An arginine sits on a helix of the target, offering a binder both a charged tip for hydrogen bonds and a long stem to pack against. The target is a RelE/ParE family toxin of a type II toxin-antitoxin system, from unclassified Candidatus Altiarchaeales, and the sequence may be just one domain of it. The binder is a nanobody, numbered sequentially along its chain. All structures and binding outcomes here are computer predictions, with nothing measured.

Target sequence: MFTIIPGPGAKKFLKNLNKKIRERILNKIRGLSENPRPIGSIKVVGEKDTYRIRIGDYRVLYEIYYDREIILVAKIDRRDRIYG

Starting nanobody: QVQLQESGGGLVQPGGSLRLSCTASESLWNLYAMGWYRQISGKERELVARIKWASGSTDYSDSVKGRFTITRDNTKNTVYLQMNSLKRGDTAVYYCNAQITEYGRKQDIWGQGTQVTVSS

Predicted structure:
Amino acid sequence: MFTIIPGPGAKKFLKNLNKKIRERILNKIRGLSENPRPIGSIKVVGEKDTYRIRIGDYRVLYEIYYDREIILVAKIDRRDRIYG
Amino acid sequence: QVQLQESGGGLVQPGGSLRLSCTASESLWNLYAMGWYRQISGKERELVARIKWASGSTDYSDSVKGRFTITRDNTKNTVYLQMNSLKRGDTAVYYCNAQITEYGRKQDIWGQGTQVTVSS
Repeated sequence: MFTIIPGPGAKKFLKNLNKKIRERILNKIRGLSENPRPIGSIKVVGEKDTYRIRIGDYRVLYEIYYDREIILVAKIDRRDRIYG
Repeated sequence: QVQLQESGGGLVQPGGSLRLSCTASESLWNLYAMGWYRQISGKERELVARIKWASGSTDYSDSVKGRFTITRDNTKNTVYLQMNSLKRGDTAVYYCNAQITEYGRKQDIWGQGTQVTVSS
């Protein structure tokens, strides 16, 4: 079982969201503890054990440290949609 | 510091129902599960029901299966225990529990307990 460690930028990003959206994203992150590579996770090319998942309009970038059983949540951002 | 606030206990007749609720004071990144344990007078604290927070998977003691239902509201950091068909043997102090994962270990956070008394 992996320990979830929030990076400071990821922590700050979630803190600035409304509670409903924050909890939805956070609950997906919590699931990584038992399943670090869920269906839909995408490996980041060129980075060791680094993955990305999507929750609605948001993306979570995380790194898996198998030897320490740690998942570092490195970044969370919003997928922008360009309207014009 | 995380605290668990319980409510919903009380006195009820056999065959009756109660609904317990428990709210965590803040969002926890490493929250694994929430649920209830109970302590019947003169006995050790025992699991009643537990729900894994990410998946919604539930676990019940055999003594309550079919009578108790645990549910959650992720957006309110709240877990609920619907207790139906209550028996005198269900009389106990019910403690909310939150399990967190820290450095490969599960650790427990406990509520203050709420008394449930089943008596005619």

That arginine is Arg30, and the nanobody's CDR1 and CDR2 loops both meet it. In CDR1, Trp29 lies among largely nonpolar target side chains, while CDR3 reaches the target's N-terminal Met1 and Thr3. Each candidate carries substitutions in the nanobody and is compared with the baseline, the best design so far.

## Positions 27 and 54

Is a candidate with Ser27 to Lys and Ala54 to Asp a stronger binder? No, it is predicted to be far weaker. In the baseline, Ser27 in CDR1 hydrogen-bonds to the target's Glu23, while Ala54 in CDR2 packs against Arg30 and bonds through its backbone to Asn27. The new charges look complementary to Glu23 and Arg30, yet no reliable bound arrangement emerges. Either larger side chain may fit poorly.

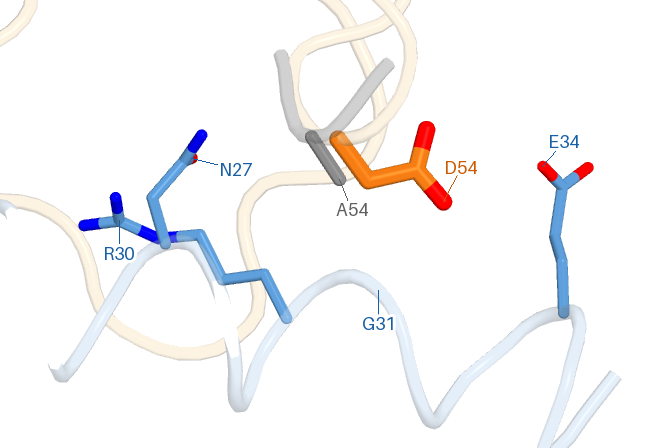
Ala54 to Asp, overlaid on the baseline pose, with the old side chain gray, the new one orange, and the target's Asn27, Arg30, Gly31 and Glu34 blue. These views use one predicted model apiece and draw its polar contacts as dashes; the text counts only contacts that most of the models share.

## Position 101

Does Thr101 to Val weaken or strengthen binding? It strengthens predicted binding, and this candidate becomes the baseline. Both side chains pack against the target's Met1 from CDR3. Valine has nearly threonine's shape, with a methyl in place of the hydroxyl, so it probably makes a better partner for nonpolar methionine.

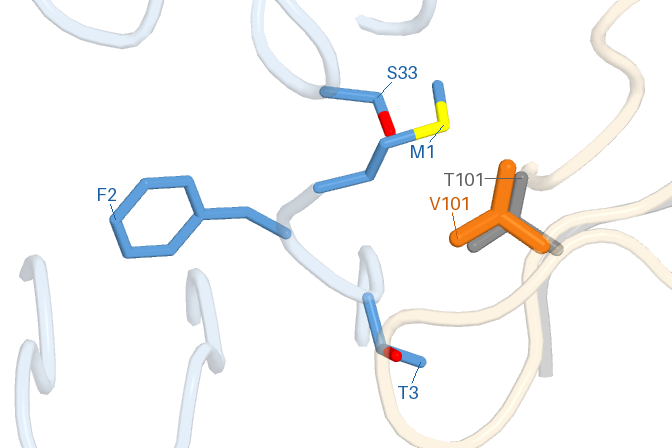
Thr101 to Val beside the target's Met1, Phe2, Thr3 and Ser33.

## Positions 32 and 103

Do Tyr32 to Trp and Tyr103 to Phe hurt binding? Yes, the pair is predicted to hurt it. In CDR1, tryptophan keeps tyrosine's packing on the target's Met1 and Glu34 but loses the hydrogen bond to Glu34. In CDR3, phenylalanine keeps the backbone bond to Thr3. The bulkier ring or either missing hydroxyl could be responsible.

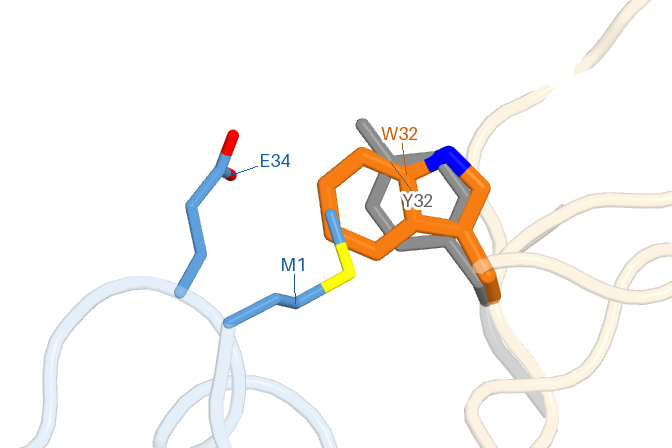
Tyr32 to Trp with the target's Met1 and Glu34.

## Positions 52 and 106

Lys52 to Arg with Lys106 to Tyr would impair recognition of the target: true? True, according to the prediction. Arg52 in CDR2 preserves the salt bridge to the target's Glu34, and Tyr106 in CDR3 packs on Met1 as lysine does. With the same partners retained, the contacts leave the decline unexplained.

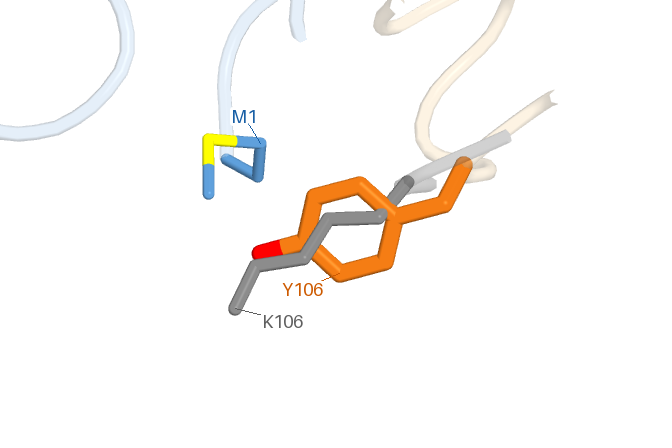
Lys106 to Tyr next to the target's Met1.

## Position 32

Is the Tyr32 to His candidate a stronger binder? No, it is expected to bind about as well, so the baseline stands. The smaller ring still rests on the target's Glu34, but gives up both the hydrogen bond to it and the packing on Met1. Those tyrosine contacts appear dispensable.

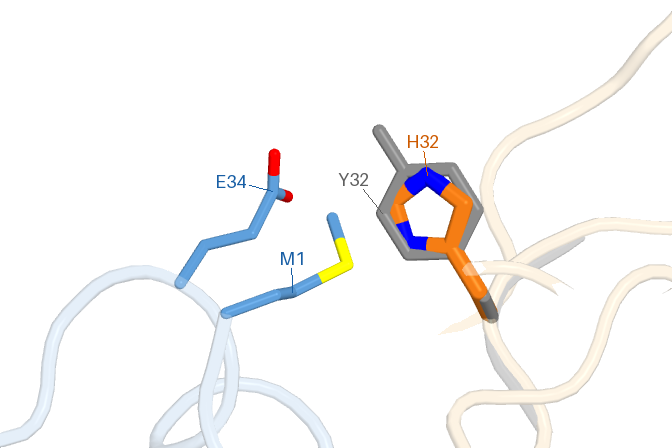
Tyr32 to His near the target's Met1 and Glu34.

## Position 54

Does Ala54 to Ser weaken or strengthen binding? Neither; predicted binding holds steady, and alanine stays. Serine keeps the packing on the target's Arg30 and recovers the backbone bond to Asn27, which the current baseline lacks here. There seems to be room for a hydroxyl, but little reward for it.

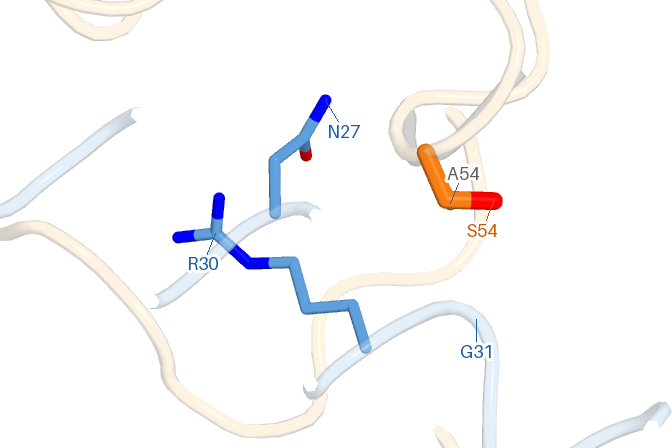
Ala54 to Ser by the target's Asn27, Arg30 and Gly31.

## Positions 32 and 103

Do Tyr32 to Phe and Tyr103 to Lys hurt binding? Yes, severely, in the prediction. Phe32 packs on the target's Met1 and Glu34 but has no hydroxyl to bond with. Lys103 loses the backbone bond to Thr3 and only grazes that residue, while the nanobody's Trp29 loses touch with the target's Lys11. Flexible lysine may hold CDR3 less well than a ring does, though this pair alone cannot tell us.

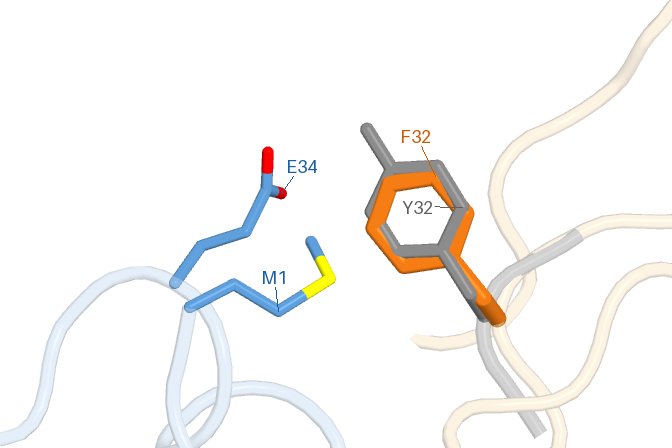
Tyr32 to Phe alongside the target's Met1 and Glu34.

## Position 53

Trp53 to Pro would impair recognition: true? True, and the predicted loss is large. From CDR2, tryptophan packs against the target's Arg30 and makes a backbone hydrogen bond to Asn27. With proline, the model finds no convincing complex. Proline removes the broad ring, lacks a backbone NH and restricts the loop's shape, any of which could matter.

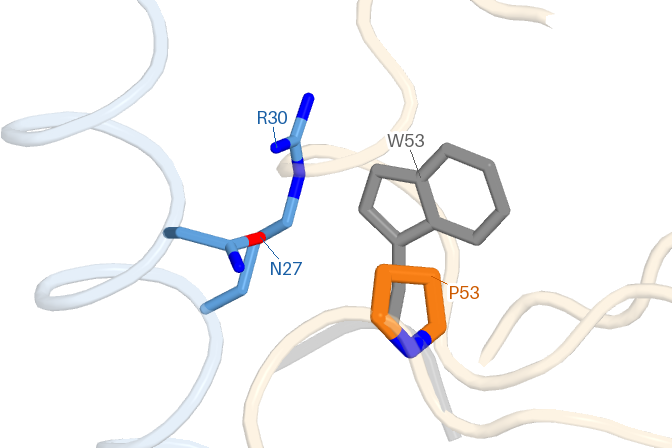
Trp53 to Pro, overlaid on the baseline pose, with the target's Asn27 and Arg30.

## Position 104

Is the Gly104 to Arg candidate a stronger binder? No, its predicted binding is about the same, and glycine stays. This CDR3 glycine bonds through its backbone to the target's Thr3. Arginine instead packs and forms a salt bridge with Glu69, and hydrogen-bonds to the backbone of Asp67. Elsewhere, the nanobody's Asn30 gains packing and a hydrogen bond with the target's Ile4. The gains may merely offset the lost bond and the cost of immobilizing a long side chain.

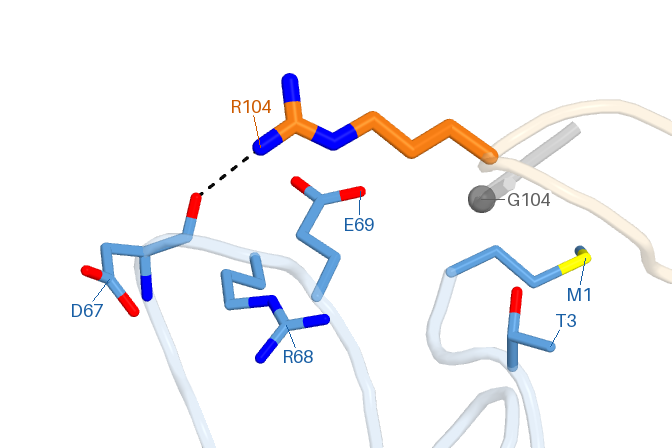
Gly104 to Arg among the target's Met1, Thr3, Asp67, Arg68 and Glu69.

## Position 32

Does Tyr32 to Leu weaken or strengthen binding? Neither, by the prediction, so the baseline is unchanged. Leucine packs on the target's Met1 and Glu34 without the hydrogen bond, and the nanobody's Lys52 loses its salt bridge to Glu34. The nanobody's Trp29 trades contact with Ala10 and Lys11 for Ile4, which its neighbor Asn30 also engages. Apparently position 32 does not need an aromatic ring.

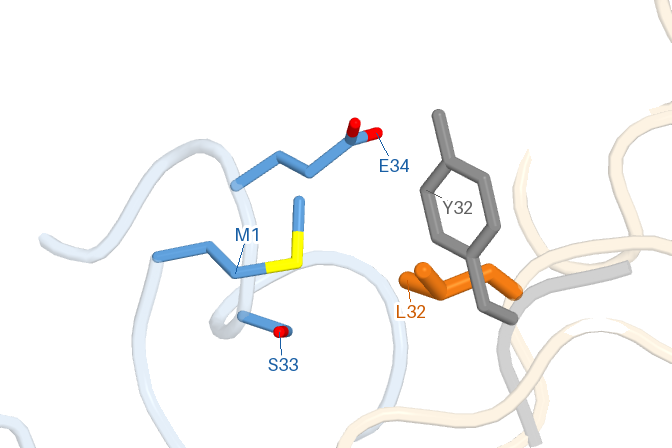
Tyr32 to Leu with the target's Met1, Ser33 and Glu34.

## Position 29

Does Trp29 to Asp hurt binding? Yes, the predicted damage is severe. This CDR1 tryptophan nestles among the target's Pro6, Ala10, Lys11, Leu14, Leu26, Ile29 and Val73. Aspartate yields no dependable placement of the nanobody. A small, charged side chain would leave this greasy pocket unfilled and be costly to strip of water, which probably explains the loss.

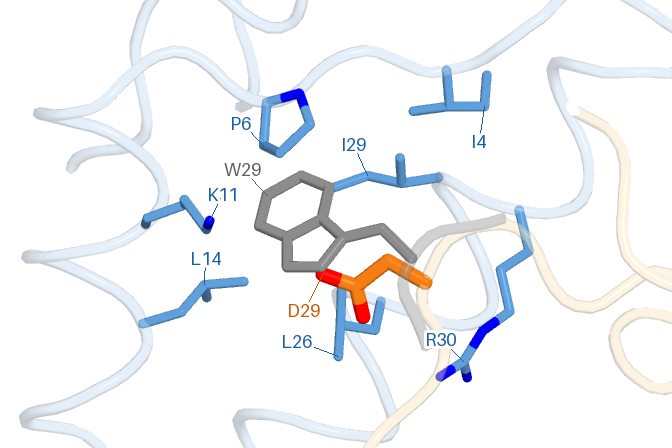
Trp29 to Asp, overlaid on the baseline pose, amid the target's Ile4, Pro6, Lys11, Leu14, Leu26, Ile29 and Arg30.

## Position 54

Ala54 to Asn would impair recognition: true? True, it is predicted to suffer greatly. Where alanine packs on the target's Arg30, asparagine only brushes Asn27, Arg30 and Gly31. The nanobody also loses hydrogen bonds from Ser27 to Arg30 and from the Trp53 backbone to Asn27. Since serine is tolerated and the candidate carrying aspartate fares badly, size looks like the limit against this helix.

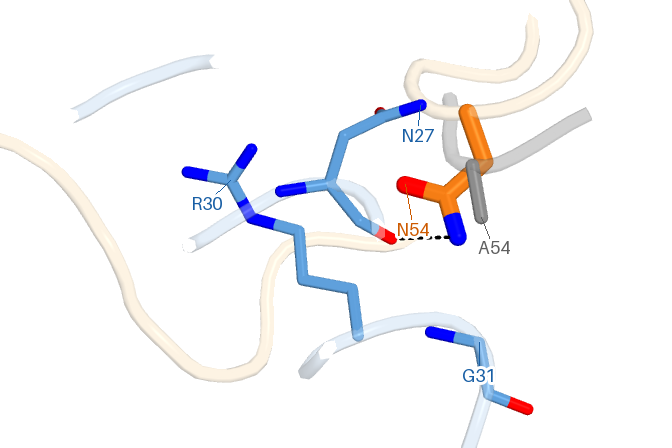
Ala54 to Asn facing the target's Asn27, Arg30 and Gly31.

## Positions 31 and 101

Is a candidate with Leu31 to Asp and Val101 to Gln a stronger binder? No, it is computed to be much weaker. In the baseline, Leu31 in CDR1 lightly touches the target's Arg30, and Val101 packs on Met1. The candidate settles into no trustworthy complex. Both substitutions replace nonpolar side chains with polar ones, and either might upset the packing.

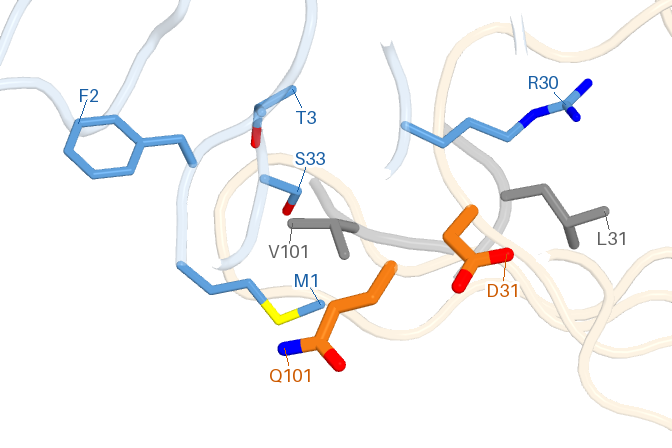
Val101 to Gln and Leu31 to Asp, with the target's Met1, Phe2, Thr3, Arg30 and Ser33.

## Position 28

Does Leu28 to Thr weaken or strengthen binding? It greatly strengthens predicted binding, giving us a new baseline. This CDR1 position keeps its backbone bond to the target's Arg30. Next door, the nanobody's Trp29 and Asn30 gain packing on the target's Ile4, and Asn30 bonds to its backbone. Threonine may help the loop settle, but these same contacts appear with Leu32 without benefit, so they are an incomplete explanation.

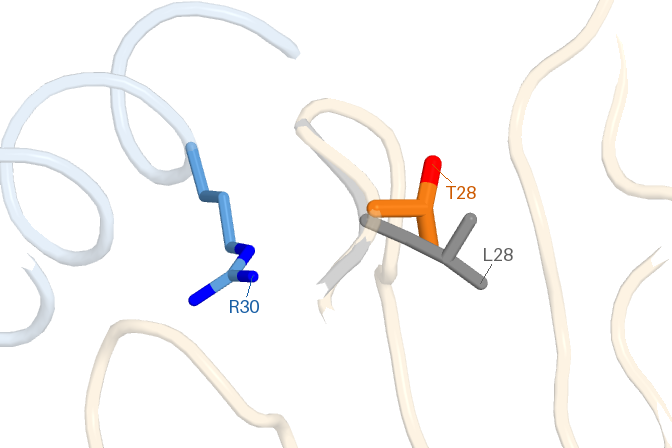
Leu28 to Thr beside the target's Arg30.

## Positions 32 and 99

Do Tyr32 to His and Gln99 to Lys hurt binding? Yes, predicted binding falls. His32 packs on the target's Met1 and Glu34 without the hydrogen bond, and the nanobody's Val101 loses its packing on Thr3. Position 99 in CDR3 has no lasting target contact with either side chain. Histidine alone is neutral on an earlier baseline, so an indirect effect of lysine is plausible, though unproven.

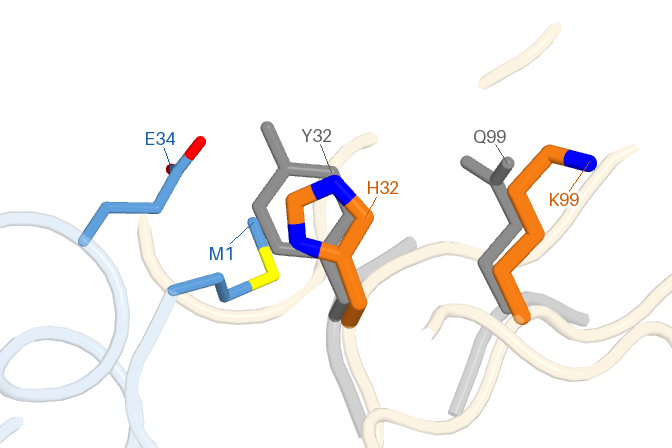
Tyr32 to His and Gln99 to Lys, with the target's Met1 and Glu34.

## Position 32

Tyr32 to Phe would impair recognition: true? Not true; predicted recognition stays level, and tyrosine is kept. Phenylalanine preserves the packing on the target's Met1 and Glu34. The hydrogen bond to Glu34 disappears, as does contact between framework Thr75 and the target's Lys20, at little apparent cost. This points toward Lys103 in the earlier pairing with Phe32, although the baseline has changed since.

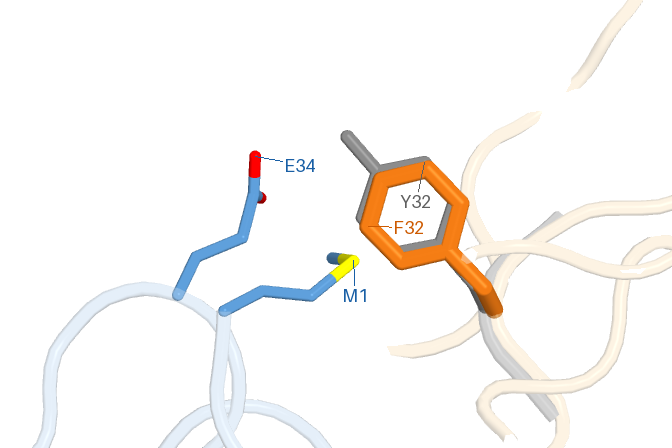
Tyr32 to Phe against the target's Met1 and Glu34.

## Positions 106 and 108

Is a candidate with Lys106 to Pro and Asp108 to Asn a stronger binder? Yes, it is predicted to be stronger, and it becomes the baseline. Proline packs on the target's Met1, as lysine does, while position 108, also in CDR3, makes no persistent target contact before or after. Proline may stiffen the loop usefully, but the contacts do not show why the pair helps, and neither substitution can take the credit alone.

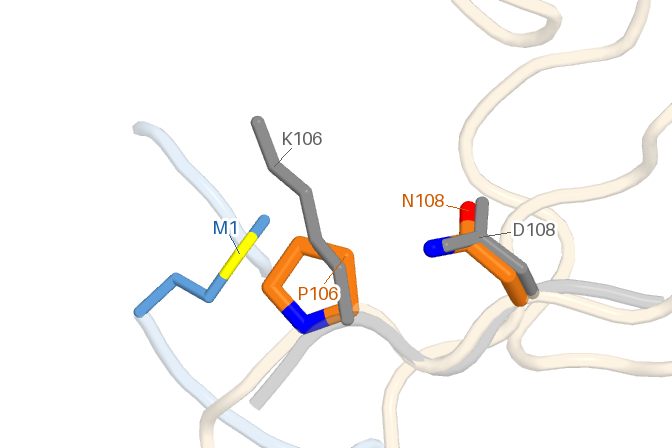
Lys106 to Pro and Asp108 to Asn, with the target's Met1.

## Positions 27 and 101

Do Ser27 to Arg and Val101 to Ile weaken or strengthen binding? They weaken it sharply in the prediction, so the baseline stays. There, Ser27 hydrogen-bonds to the target's Glu23 and Arg30, and Val101 packs on Met1 and Thr3. The candidate has no credible bound position. Arginine might crowd or repel Arg30, or isoleucine might overfill its space.

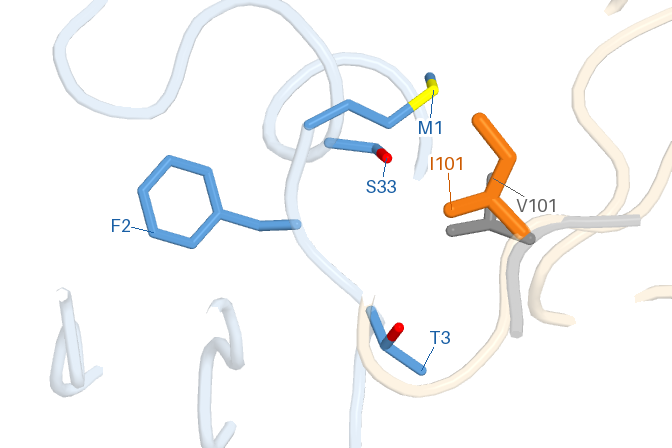
Val101 to Ile, overlaid on the baseline pose, with the target's Met1, Phe2, Thr3 and Ser33.

## What the target wants

The best design carries Leu28 to Thr, Thr101 to Val, Lys106 to Pro and Asp108 to Asn. It is predicted to bind far better than the starting nanobody, with a confidently modelled interface.

Final nanobody: QVQLQESGGGLVQPGGSLRLSCTASESTWNLYAMGWYRQISGKERELVARIKWASGSTDYSDSVKGRFTITRDNTKNTVYLQMNSLKRGDTAVYYCNAQIVEYGRPQNIWGQGTQVTVSS

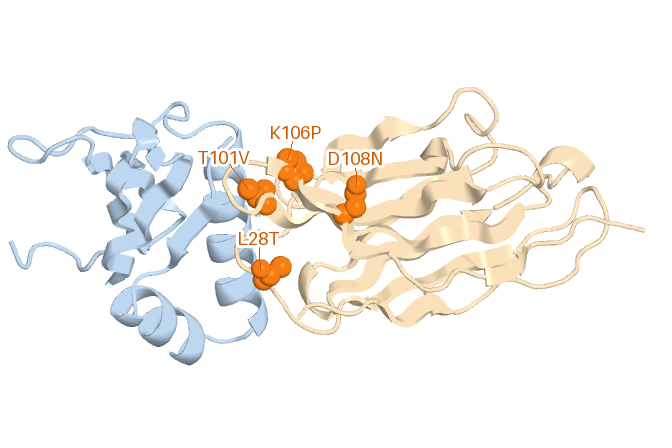
The whole final complex, with the target pale blue, the nanobody pale orange, and side chains that differ from the start as orange spheres.

The predictions favor a large nonpolar side chain, Trp29, in the pocket formed by the target's Ile4, Pro6, Ala10, Leu14, Leu26, Ile29 and Val73. Around the target's Arg30, they favor threonine at nanobody position 28, tryptophan at 53 and a small alanine or serine at 54, with Ser27 hydrogen-bonding and Leu31 packing alongside.

At the target's Met1 and Thr3, they favor compact, nonpolar Val101, the backbone bonds of Tyr103 and Gly104, and Pro106 together with Asn108. Position 32 is more forgiving: histidine, leucine and phenylalanine each do about as well as tyrosine, so its hydrogen bond to the target's Glu34 seems optional.

The predictions argue against aspartate at 29, proline at 53 and asparagine at 54. Long positive side chains at 27, 99 or 103 are also suspect, though each is seen only alongside another substitution. No candidate that adds a charged side chain improves predicted binding, even when it gains a salt bridge, so close fit looks like the better guide on this surface.